Recognition of the nscA carrier domain by an antibody Fv

The target was the carrier domain of nscA, a non-reducing polyketide synthase from Arthroderma otae. Its binding site spanned several helices and adjoining loops, including both ends of the domain, and mixed nonpolar side chains with charged ones. None of these binders was made or assayed; all structures and outcomes were computed.

Target sequence: DPMDNMVSQCLRLMARETGLEVEALTGDASFVQLGVDSLMSLVLSEKFRAELGVEIKSSLFLECPTIGEMTAWIEEYC

Starting Fv: VH: EVQLQESGPSLVKPSQTLSLTCSVTGDSVTRGSWSWIRKFPGNKLEYMGYINYNGNTNYHPSLKSRISITRDTSKNQYYLQLNSVTTEDTATYYCARGYGKYWGQGTSVTVSS VL: DIVLTQSPATLSVTPGDSVSLSCRASQSVLFLLHWYQQKSHESPRLLIKYASTLESGIPSRFSGSGSGTDFTLSINSVETEDFGMYFCQQLWGEGITFGGGTKLEIK

Predicted complex (target, then binder):
Amino acid sequence: DPMDNMVSQCLRLMARETGLEVEALTGDASFVQLGVDSLMSLVLSEKFRAELGVEIKSSLFLECPTIGEMTAWIEEYC
Amino acid sequence: EVQLQESGPSLVKPSQTLSLTCSVTGDSVTRGSWSWIRKFPGNKLEYMGYINYNGNTNYHPSLKSRISITRDTSKNQYYLQLNSVTTEDTATYYCARGYGKYWGQGTSVTVSS
Amino acid sequence: DIVLTQSPATLSVTPGDSVSLSCRASQSVLFLLHWYQQKSHESPRLLIKYASTLESGIPSRFSGSGSGTDFTLSINSVETEDFGMYFCQQLWGEGITFGGGTKLEIK
Repeated sequence: DPMDNMVSQCLRLMARETGLEVEALTGDASFVQLGVDSLMSLVLSEKFRAELGVEIKSSLFLECPTIGEMTAWIEEYC
Repeated sequence: EVQLQESGPSLVKPSQTLSLTCSVTGDSVTRGSWSWIRKFPGNKLEYMGYINYNGNTNYHPSLKSRISITRDTSKNQYYLQLNSVTTEDTATYYCARGYGKYWGQGTSVTVSS
Repeated sequence: DIVLTQSPATLSVTPGDSVSLSCRASQSVLFLLHWYQQKSHESPRLLIKYASTLESGIPSRFSGSGSGTDFTLSINSVETEDFGMYFCQQLWGEGITFGGGTKLEIK
């Protein structure tokens, strides 16, 4: 049971679900550019809850349109 | 303004349990994550572990058998317990918000017979 | 276990000099690297988050760059209050780890 922080766990899950290499998830990368549409947002939200126990609403991807903004949000609230 | 303050003994004998308290003001310990970090003599920092908003914990693997982080939401405090200490646990202990956004002032703990 | 190696161990400079501090990771940590300053008798202070984002309240003479394995903290025109220890911290790999630090001291 390695000590992973919540941000790194979320990024690994995102890479898995989107099929992207984790290296593509740079802080400036926007979810639009990464191909995270409304359907993928719902999938990610459910996976965060089911696998990581983190309550992240799909609306987060609109409120925090980049990876950097999402990680800052996760660090603040989770 | 979020503020963190460590309290606890400055001297602990080997084989005993080190118990520290972090008192938090300006935010709730039920929001975000709250960590313990220590600085050894020689300026070496070690991230010991944290407790999340939902009460889940995560610990450094080398400490996992003897560390416990808990909280009391009614007092807005969280705690470190480190069992079976040795002189190698001598350090300045900090409580911190998240991975180091805000830090307490630190409390020096010496493990000595 | 990701090791962060900071160099130089000590950097002696005169106020007004511009300097760069290095942090090298034993494997990629993507952009998940923070920089901290710790002055004598003070707690660490977050300077740069996620490789390049300046923390609120930190003077603009501080900047960060890099990704993957090679990261740099730059201080443009060092001021007397900047002397102290600087640490990098990675948040990607198993276990959060810190570098060994660079001491910035007056020449």

Numbering runs sequentially along each chain. Binder residues are marked HC (heavy chain) or LC (light chain), and unmarked residues are the target's. Each design was compared with the parent sequence, the best found up to that point.

1. This design had tyrosine in place of LC Trp92, which lay against Ser8, Leu11, Arg12 and Val22. By the model's reckoning, it was a weaker binder than the parent sequence, and was dropped. Tyrosine made backbone hydrogen bonds to Ser8 and Arg12 but packed only against Arg12 and Val22. Its single ring probably covered too little of the patch, missing Leu11.

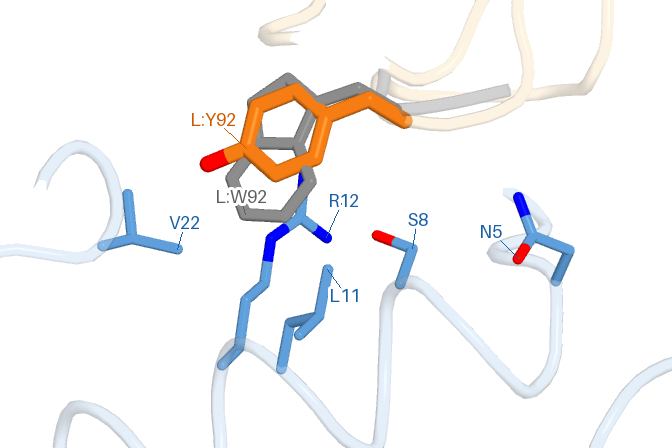
Tyrosine in place of LC Trp92 near Ser8, Leu11, Arg12 and Val22, with the old side chain gray, the new one orange and target residues blue. These views use one predicted model apiece and draw its polar contacts as dashes; a bond that most other predictions lack is treated as absent in the text.

2. Tryptophan was put in place of HC Tyr50, which hydrogen-bonded to the Asp4 backbone. Predicted binding held steady, and the parent sequence stayed. Tryptophan made the same bond, suggesting that either polar aromatic could serve. Elsewhere, HC Arg31 lost its salt bridge to Glu76, perhaps offset by the like-charged HC Asp27 also leaving that residue.

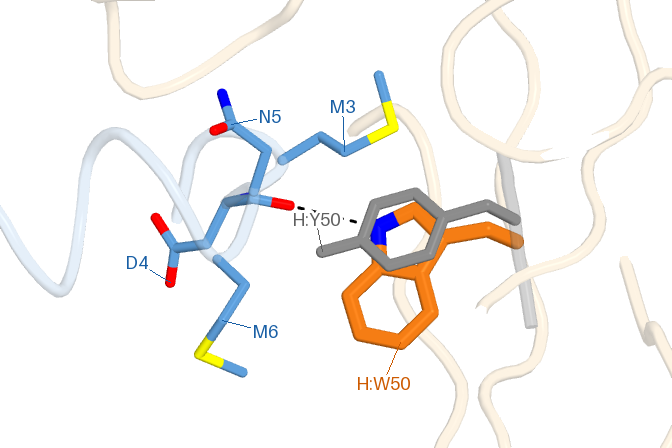
Tryptophan in place of HC Tyr50, beside Met3, Asp4, Asn5 and Met6.

3. Asparagine stood in place of LC Trp92, the ring covering Leu11 and Val22. With this mutation, the modelled binder held the target far less firmly, and it was set aside. No reliable binding orientation emerged. A short amide presumably could not replace a broad nonpolar surface.

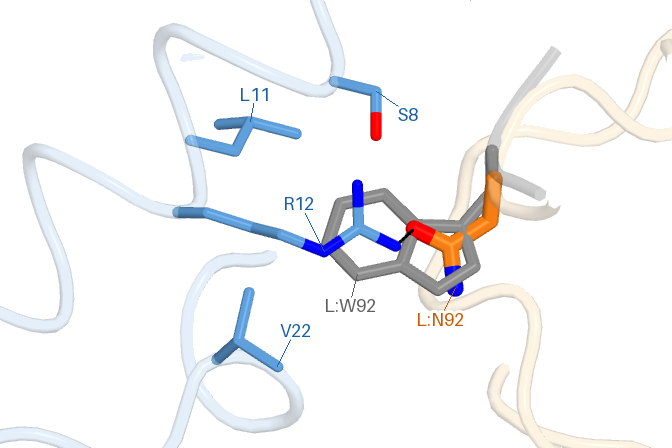
Asparagine in place of LC Trp92, with Ser8, Leu11, Arg12 and Val22.

4. Four mutations came together: histidine in place of HC Asn58, isoleucine in place of LC Ala51, asparagine in place of LC Ser52 and tyrosine in place of LC Glu94. HC Asn58 had touched Met3 and bonded to the Asp4 backbone, LC Glu94 had grazed Pro2 and Asp4, and the other two had no consistent contact. The computed verdict was stabilizing for binding, and all four entered the parent sequence. LC Tyr94 packed against Pro2 and Arg12, HC His58 only brushed Met3 and Asp4, and LC Ile51 and LC Asn52 made no lasting contact. Exchanging an acid near Asp4 for a ring may have helped, but no mutation could be credited individually.

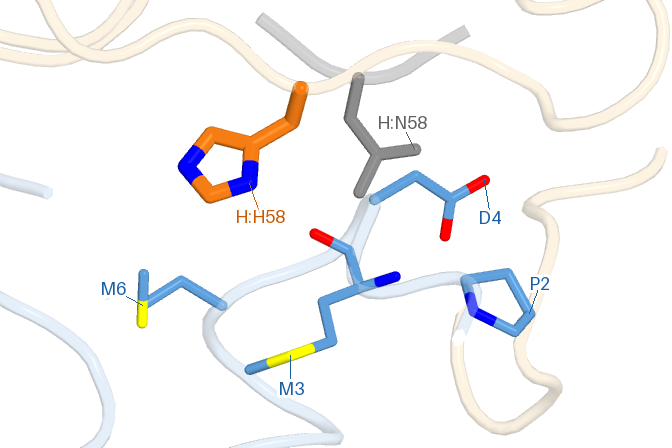
Histidine in place of HC Asn58, near Pro2, Met3, Asp4 and Met6.

5. Threonine was tried in place of LC Leu91, whose backbone hydrogen-bonded to Asn5. The predicted complex was about as tight as that of the parent sequence, which was retained. Threonine only skimmed Asn5 and Ser8. Neighbouring residues lost packing against Val7, but new HC hydrogen bonds to Glu75 may have compensated.

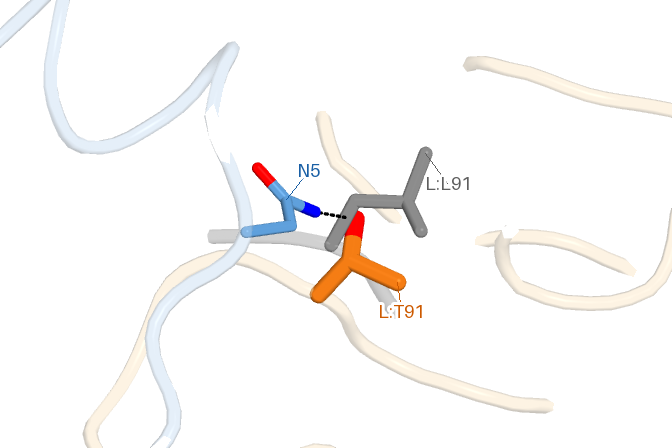
Threonine in place of LC Leu91, beside Asn5.

6. This design carried histidine in place of LC Trp92, which spanned Ser8, Leu11, Arg12 and Val22. The model rated it a much weaker binder, and it went no further. Its position on the target was uncertain. Although aromatic, histidine was probably too small and polar for this patch.

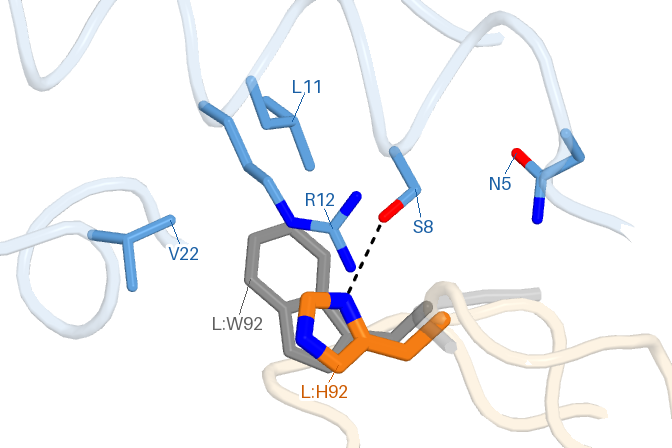
Histidine in place of LC Trp92, with Ser8, Leu11, Arg12 and Val22.

7. Asparagine was introduced in place of HC Tyr53, which rested on Val54 and Cys78 and bonded to the Glu55 backbone. Tighter binding was predicted, and this became the parent sequence. The asparagine hydrogen-bonded to the Tyr77 backbone, while HC Ser33 gained a backbone-to-backbone bond with Glu76, and HC Asn52 packed against Cys78 and bonded to its backbone. Removing the ring apparently let the target's C-terminus settle against the HC loops, outweighing some lost LC contacts with Arg12 and Asn5.

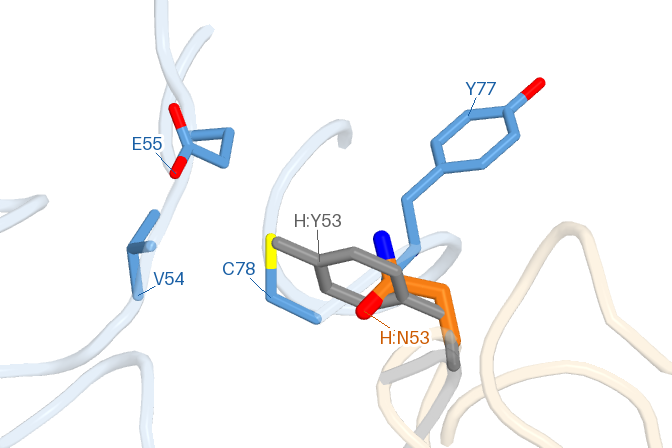
Asparagine in place of HC Tyr53, near Val54, Glu55, Tyr77 and Cys78.

8. Serine went in place of HC Gly98, which lightly touched Glu75 and Glu76. With serine, the binder was expected to hold the target less firmly, so glycine stayed. Serine bonded to the Glu75 backbone, but HC Ser33 and HC Asn52 lost their hold on Glu76 and Cys78. Even a small side chain seemed to disturb the C-terminal fit.

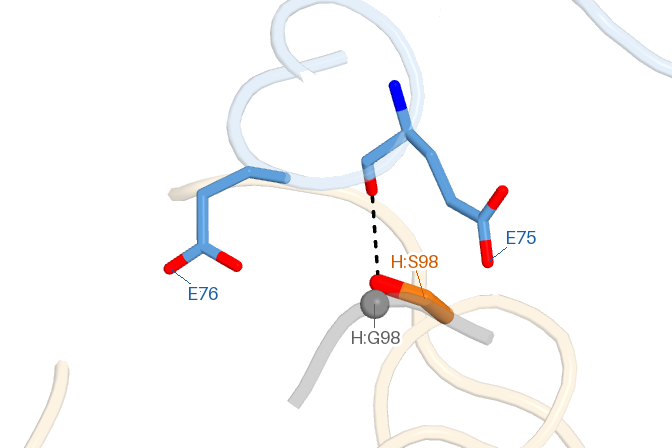
Serine in place of HC Gly98, beside Glu75 and Glu76.

9. The mutation was threonine in place of HC Gly32, which grazed Glu76 and Tyr77. It was predicted to destabilize binding and was not kept. Threonine packed against Tyr77 and bonded to the Glu75 and Glu76 backbones, and HC Arg31 formed a salt bridge with Glu76. Yet the links from HC Ser33 to Glu76 and HC Asn52 to Cys78 broke, suggesting that the new contacts displaced a better arrangement.

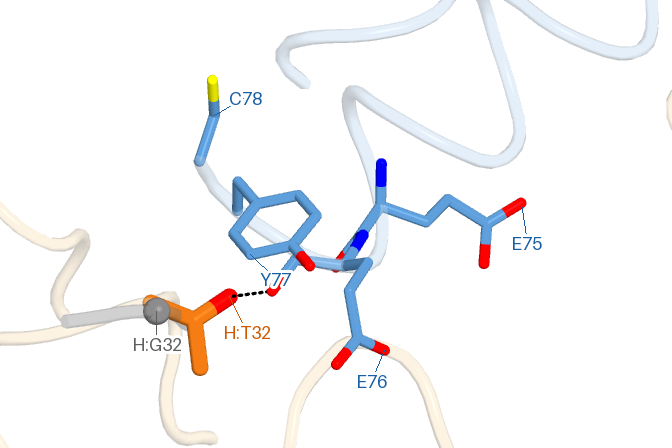
Threonine in place of HC Gly32, with Glu75, Glu76, Tyr77 and Cys78.

10. Leucine was used in place of HC Tyr99, which lay across Asn5, Val7 and Glu75. The modelled complex was less tight, leaving the parent sequence unchanged. Leucine reached only Glu75, and LC Leu91 lost a backbone bond to Ser8. The longer aromatic side chain was probably needed to bridge the target's N- and C-terminal regions.

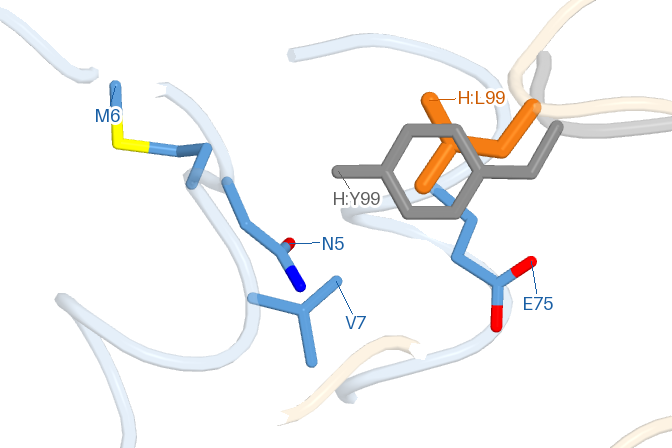
Leucine in place of HC Tyr99, near Asn5, Val7 and Glu75.

11. This design had asparagine in place of LC Phe31, which nestled among Leu11, Leu25, Thr26, Gly27 and Ile67. By the model's estimate it was a far weaker binder, and it was discarded. No dependable complex was obtained. A small polar group would likely leave this largely hydrophobic hollow unfilled.

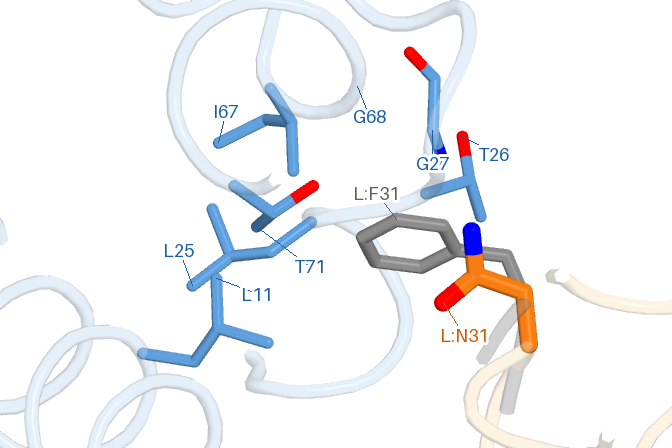
Asparagine in place of LC Phe31, among Leu11, Leu25, Thr26, Gly27 and Ile67.

12. Tyrosine was introduced in place of LC Ile96, which had only glancing contact with Asn5. Much looser binding was predicted, so isoleucine remained. Tyrosine packed against Met3 and Asn5 and bonded to the Asn5 backbone, and HC Tyr47 and HC Tyr50 also met Met3. However, the HC Ser33 and HC Asn52 contacts with the C-terminus vanished, as though the added bulk had shifted the target.

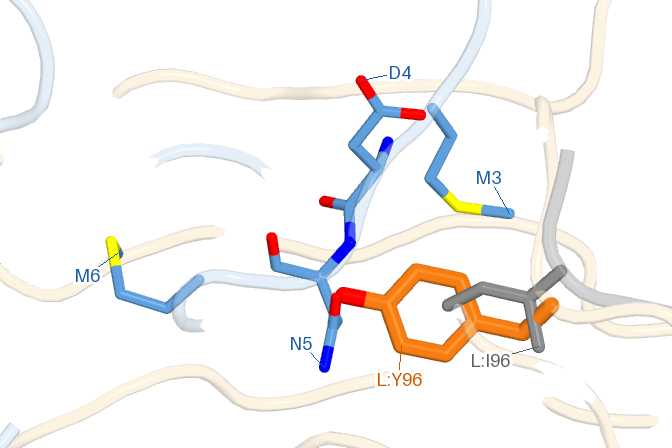
Tyrosine in place of LC Ile96, near Met3, Asp4 and Asn5, with the old binder laid onto the new pose.

13. Serine stood in place of LC Trp92, still packed against Ser8, Leu11, Arg12 and Val22. With serine, the computed hold on the target was far weaker, and tryptophan was retained. The model could not place the binder with confidence, consistent with the loss of nearly all the side chain's packing surface.

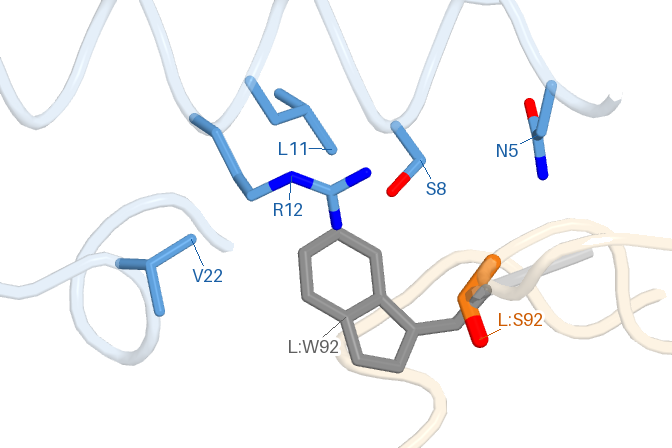
Serine in place of LC Trp92, with Ser8, Leu11, Arg12 and Val22.

14. The mutation was histidine in place of HC Gly98, at the edge of Glu75 and Glu76. The predicted effect was strongly destabilizing, and the design was abandoned. Histidine packed against Asn5 instead, and HC Ser33 and HC Asn52 again released the C-terminus. The penalty exceeded that of serine, as would be expected at a position with little room.

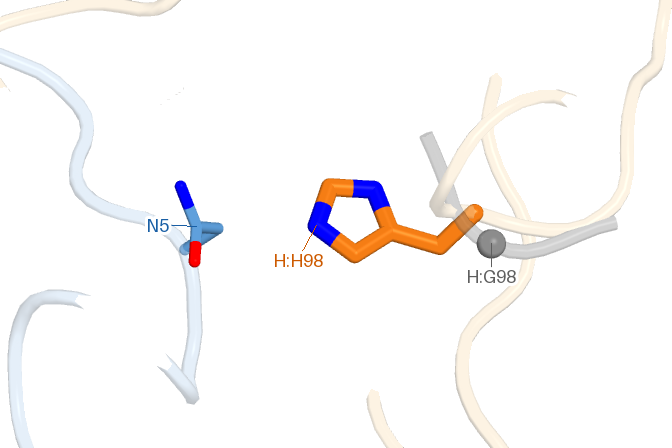
Histidine in place of HC Gly98, beside Asn5, with the old binder laid onto the new pose.

15. Phenylalanine was put in place of LC Leu91, which now touched Val7 and Glu75 and made backbone bonds to Asn5 and Ser8. The complex was predicted to be tighter, and this design became the parent sequence. Phenylalanine kept both bonds and the Val7 contact, though not that with Glu75. HC Tyr99 gained a backbone bond to Glu75 and LC Phe31 reached Thr71, while LC Tyr50 lost contacts with Gly68 and Thr71. The ring may have improved the surrounding fit, but the contacts did not clearly explain the gain.

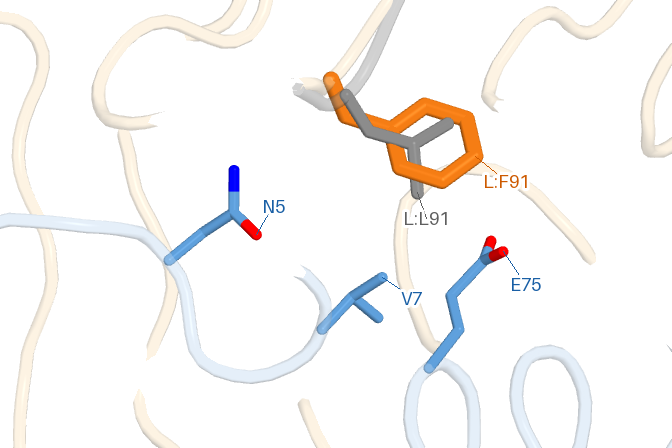
Phenylalanine in place of LC Leu91, near Asn5, Val7 and Glu75.

16. This design combined alanine in place of HC Ser33, asparagine in place of HC Gly98, arginine in place of HC Tyr99 and phenylalanine in place of LC Asn52. The old residues had, respectively, paired with the Glu76 backbone, grazed Glu75 and Glu76, bridged Val7 and Glu75, and brushed Asp28. The model judged it a much weaker binder, and none of the mutations was kept. HC Arg99 formed a salt bridge with Glu75 and HC Asn98 bonded to that residue's backbone, but HC Ala33 merely skimmed Cys78 and LC Phe52 had no stable partner. Losing the Val7 packing, the Glu76 backbone pairing and the HC Asn52 contacts with Cys78 plausibly outweighed the gains, though the blame could not be apportioned.

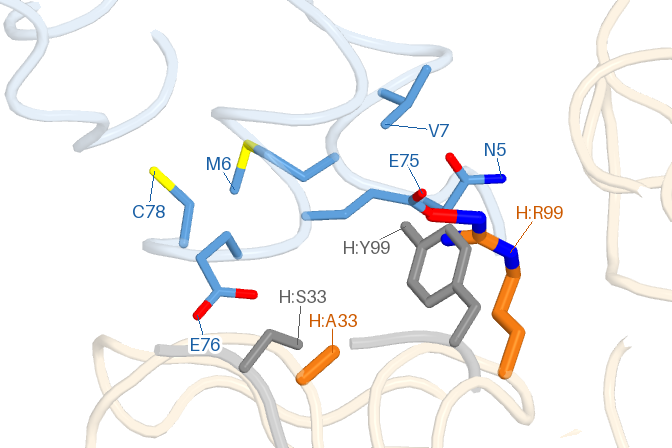
Arginine in place of HC Tyr99 and alanine in place of HC Ser33, with Val7, Glu75, Glu76 and Cys78.

Design 15 was the best overall, predicted to bind far better than the starting Fv and with a confidently modelled interface. It carried HC Asn53 and HC His58, together with LC Ile51, LC Asn52, LC Phe91 and LC Tyr94.

Final Fv: VH: EVQLQESGPSLVKPSQTLSLTCSVTGDSVTRGSWSWIRKFPGNKLEYMGYINNNGNTHYHPSLKSRISITRDTSKNQYYLQLNSVTTEDTATYYCARGYGKYWGQGTSVTVSS VL: DIVLTQSPATLSVTPGDSVSLSCRASQSVLFLLHWYQQKSHESPRLLIKYINTLESGIPSRFSGSGSGTDFTLSINSVETEDFGMYFCQQFWGYGITFGGGTKLEIK

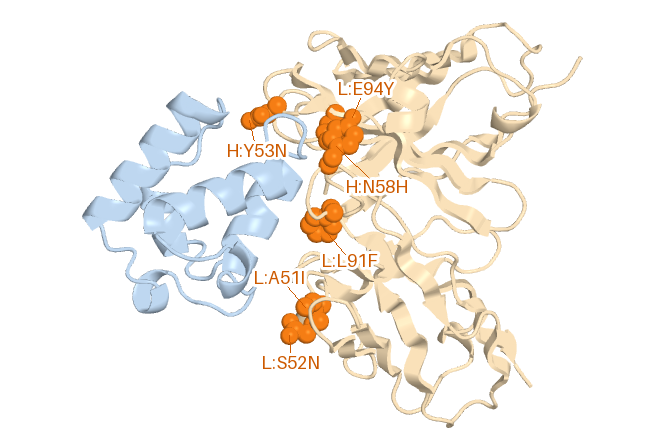
The whole final complex, with the target pale blue, the binder pale orange and side chains that differ from the start as orange spheres.

Against this target, the predictions favored large aromatic side chains on the nonpolar surfaces: LC Trp92 over Leu11 and Val22, LC Phe31 between Leu11 and Ile67, and HC Tyr99 and LC Phe91 against Val7. At the C-terminus they favored compact polar residues, with HC Ser33, HC Asn52 and HC Asn53 bonding to the backbone from Glu76 to Cys78. The best model also paired Glu76 with the basic HC Arg97 and HC Lys101, and Glu75 with the hydrogen-bonding LC His34 and LC Tyr50, although these positions were never varied.

The predictions disfavored smaller residues at LC 31, LC 92 and HC 99, side chains in place of HC Gly32 or HC Gly98, and a bulky ring at LC 96. New local contacts did not pay in any design that gave up the backbone bonds from HC Ser33 to Glu76 and from HC Asn52 to Cys78.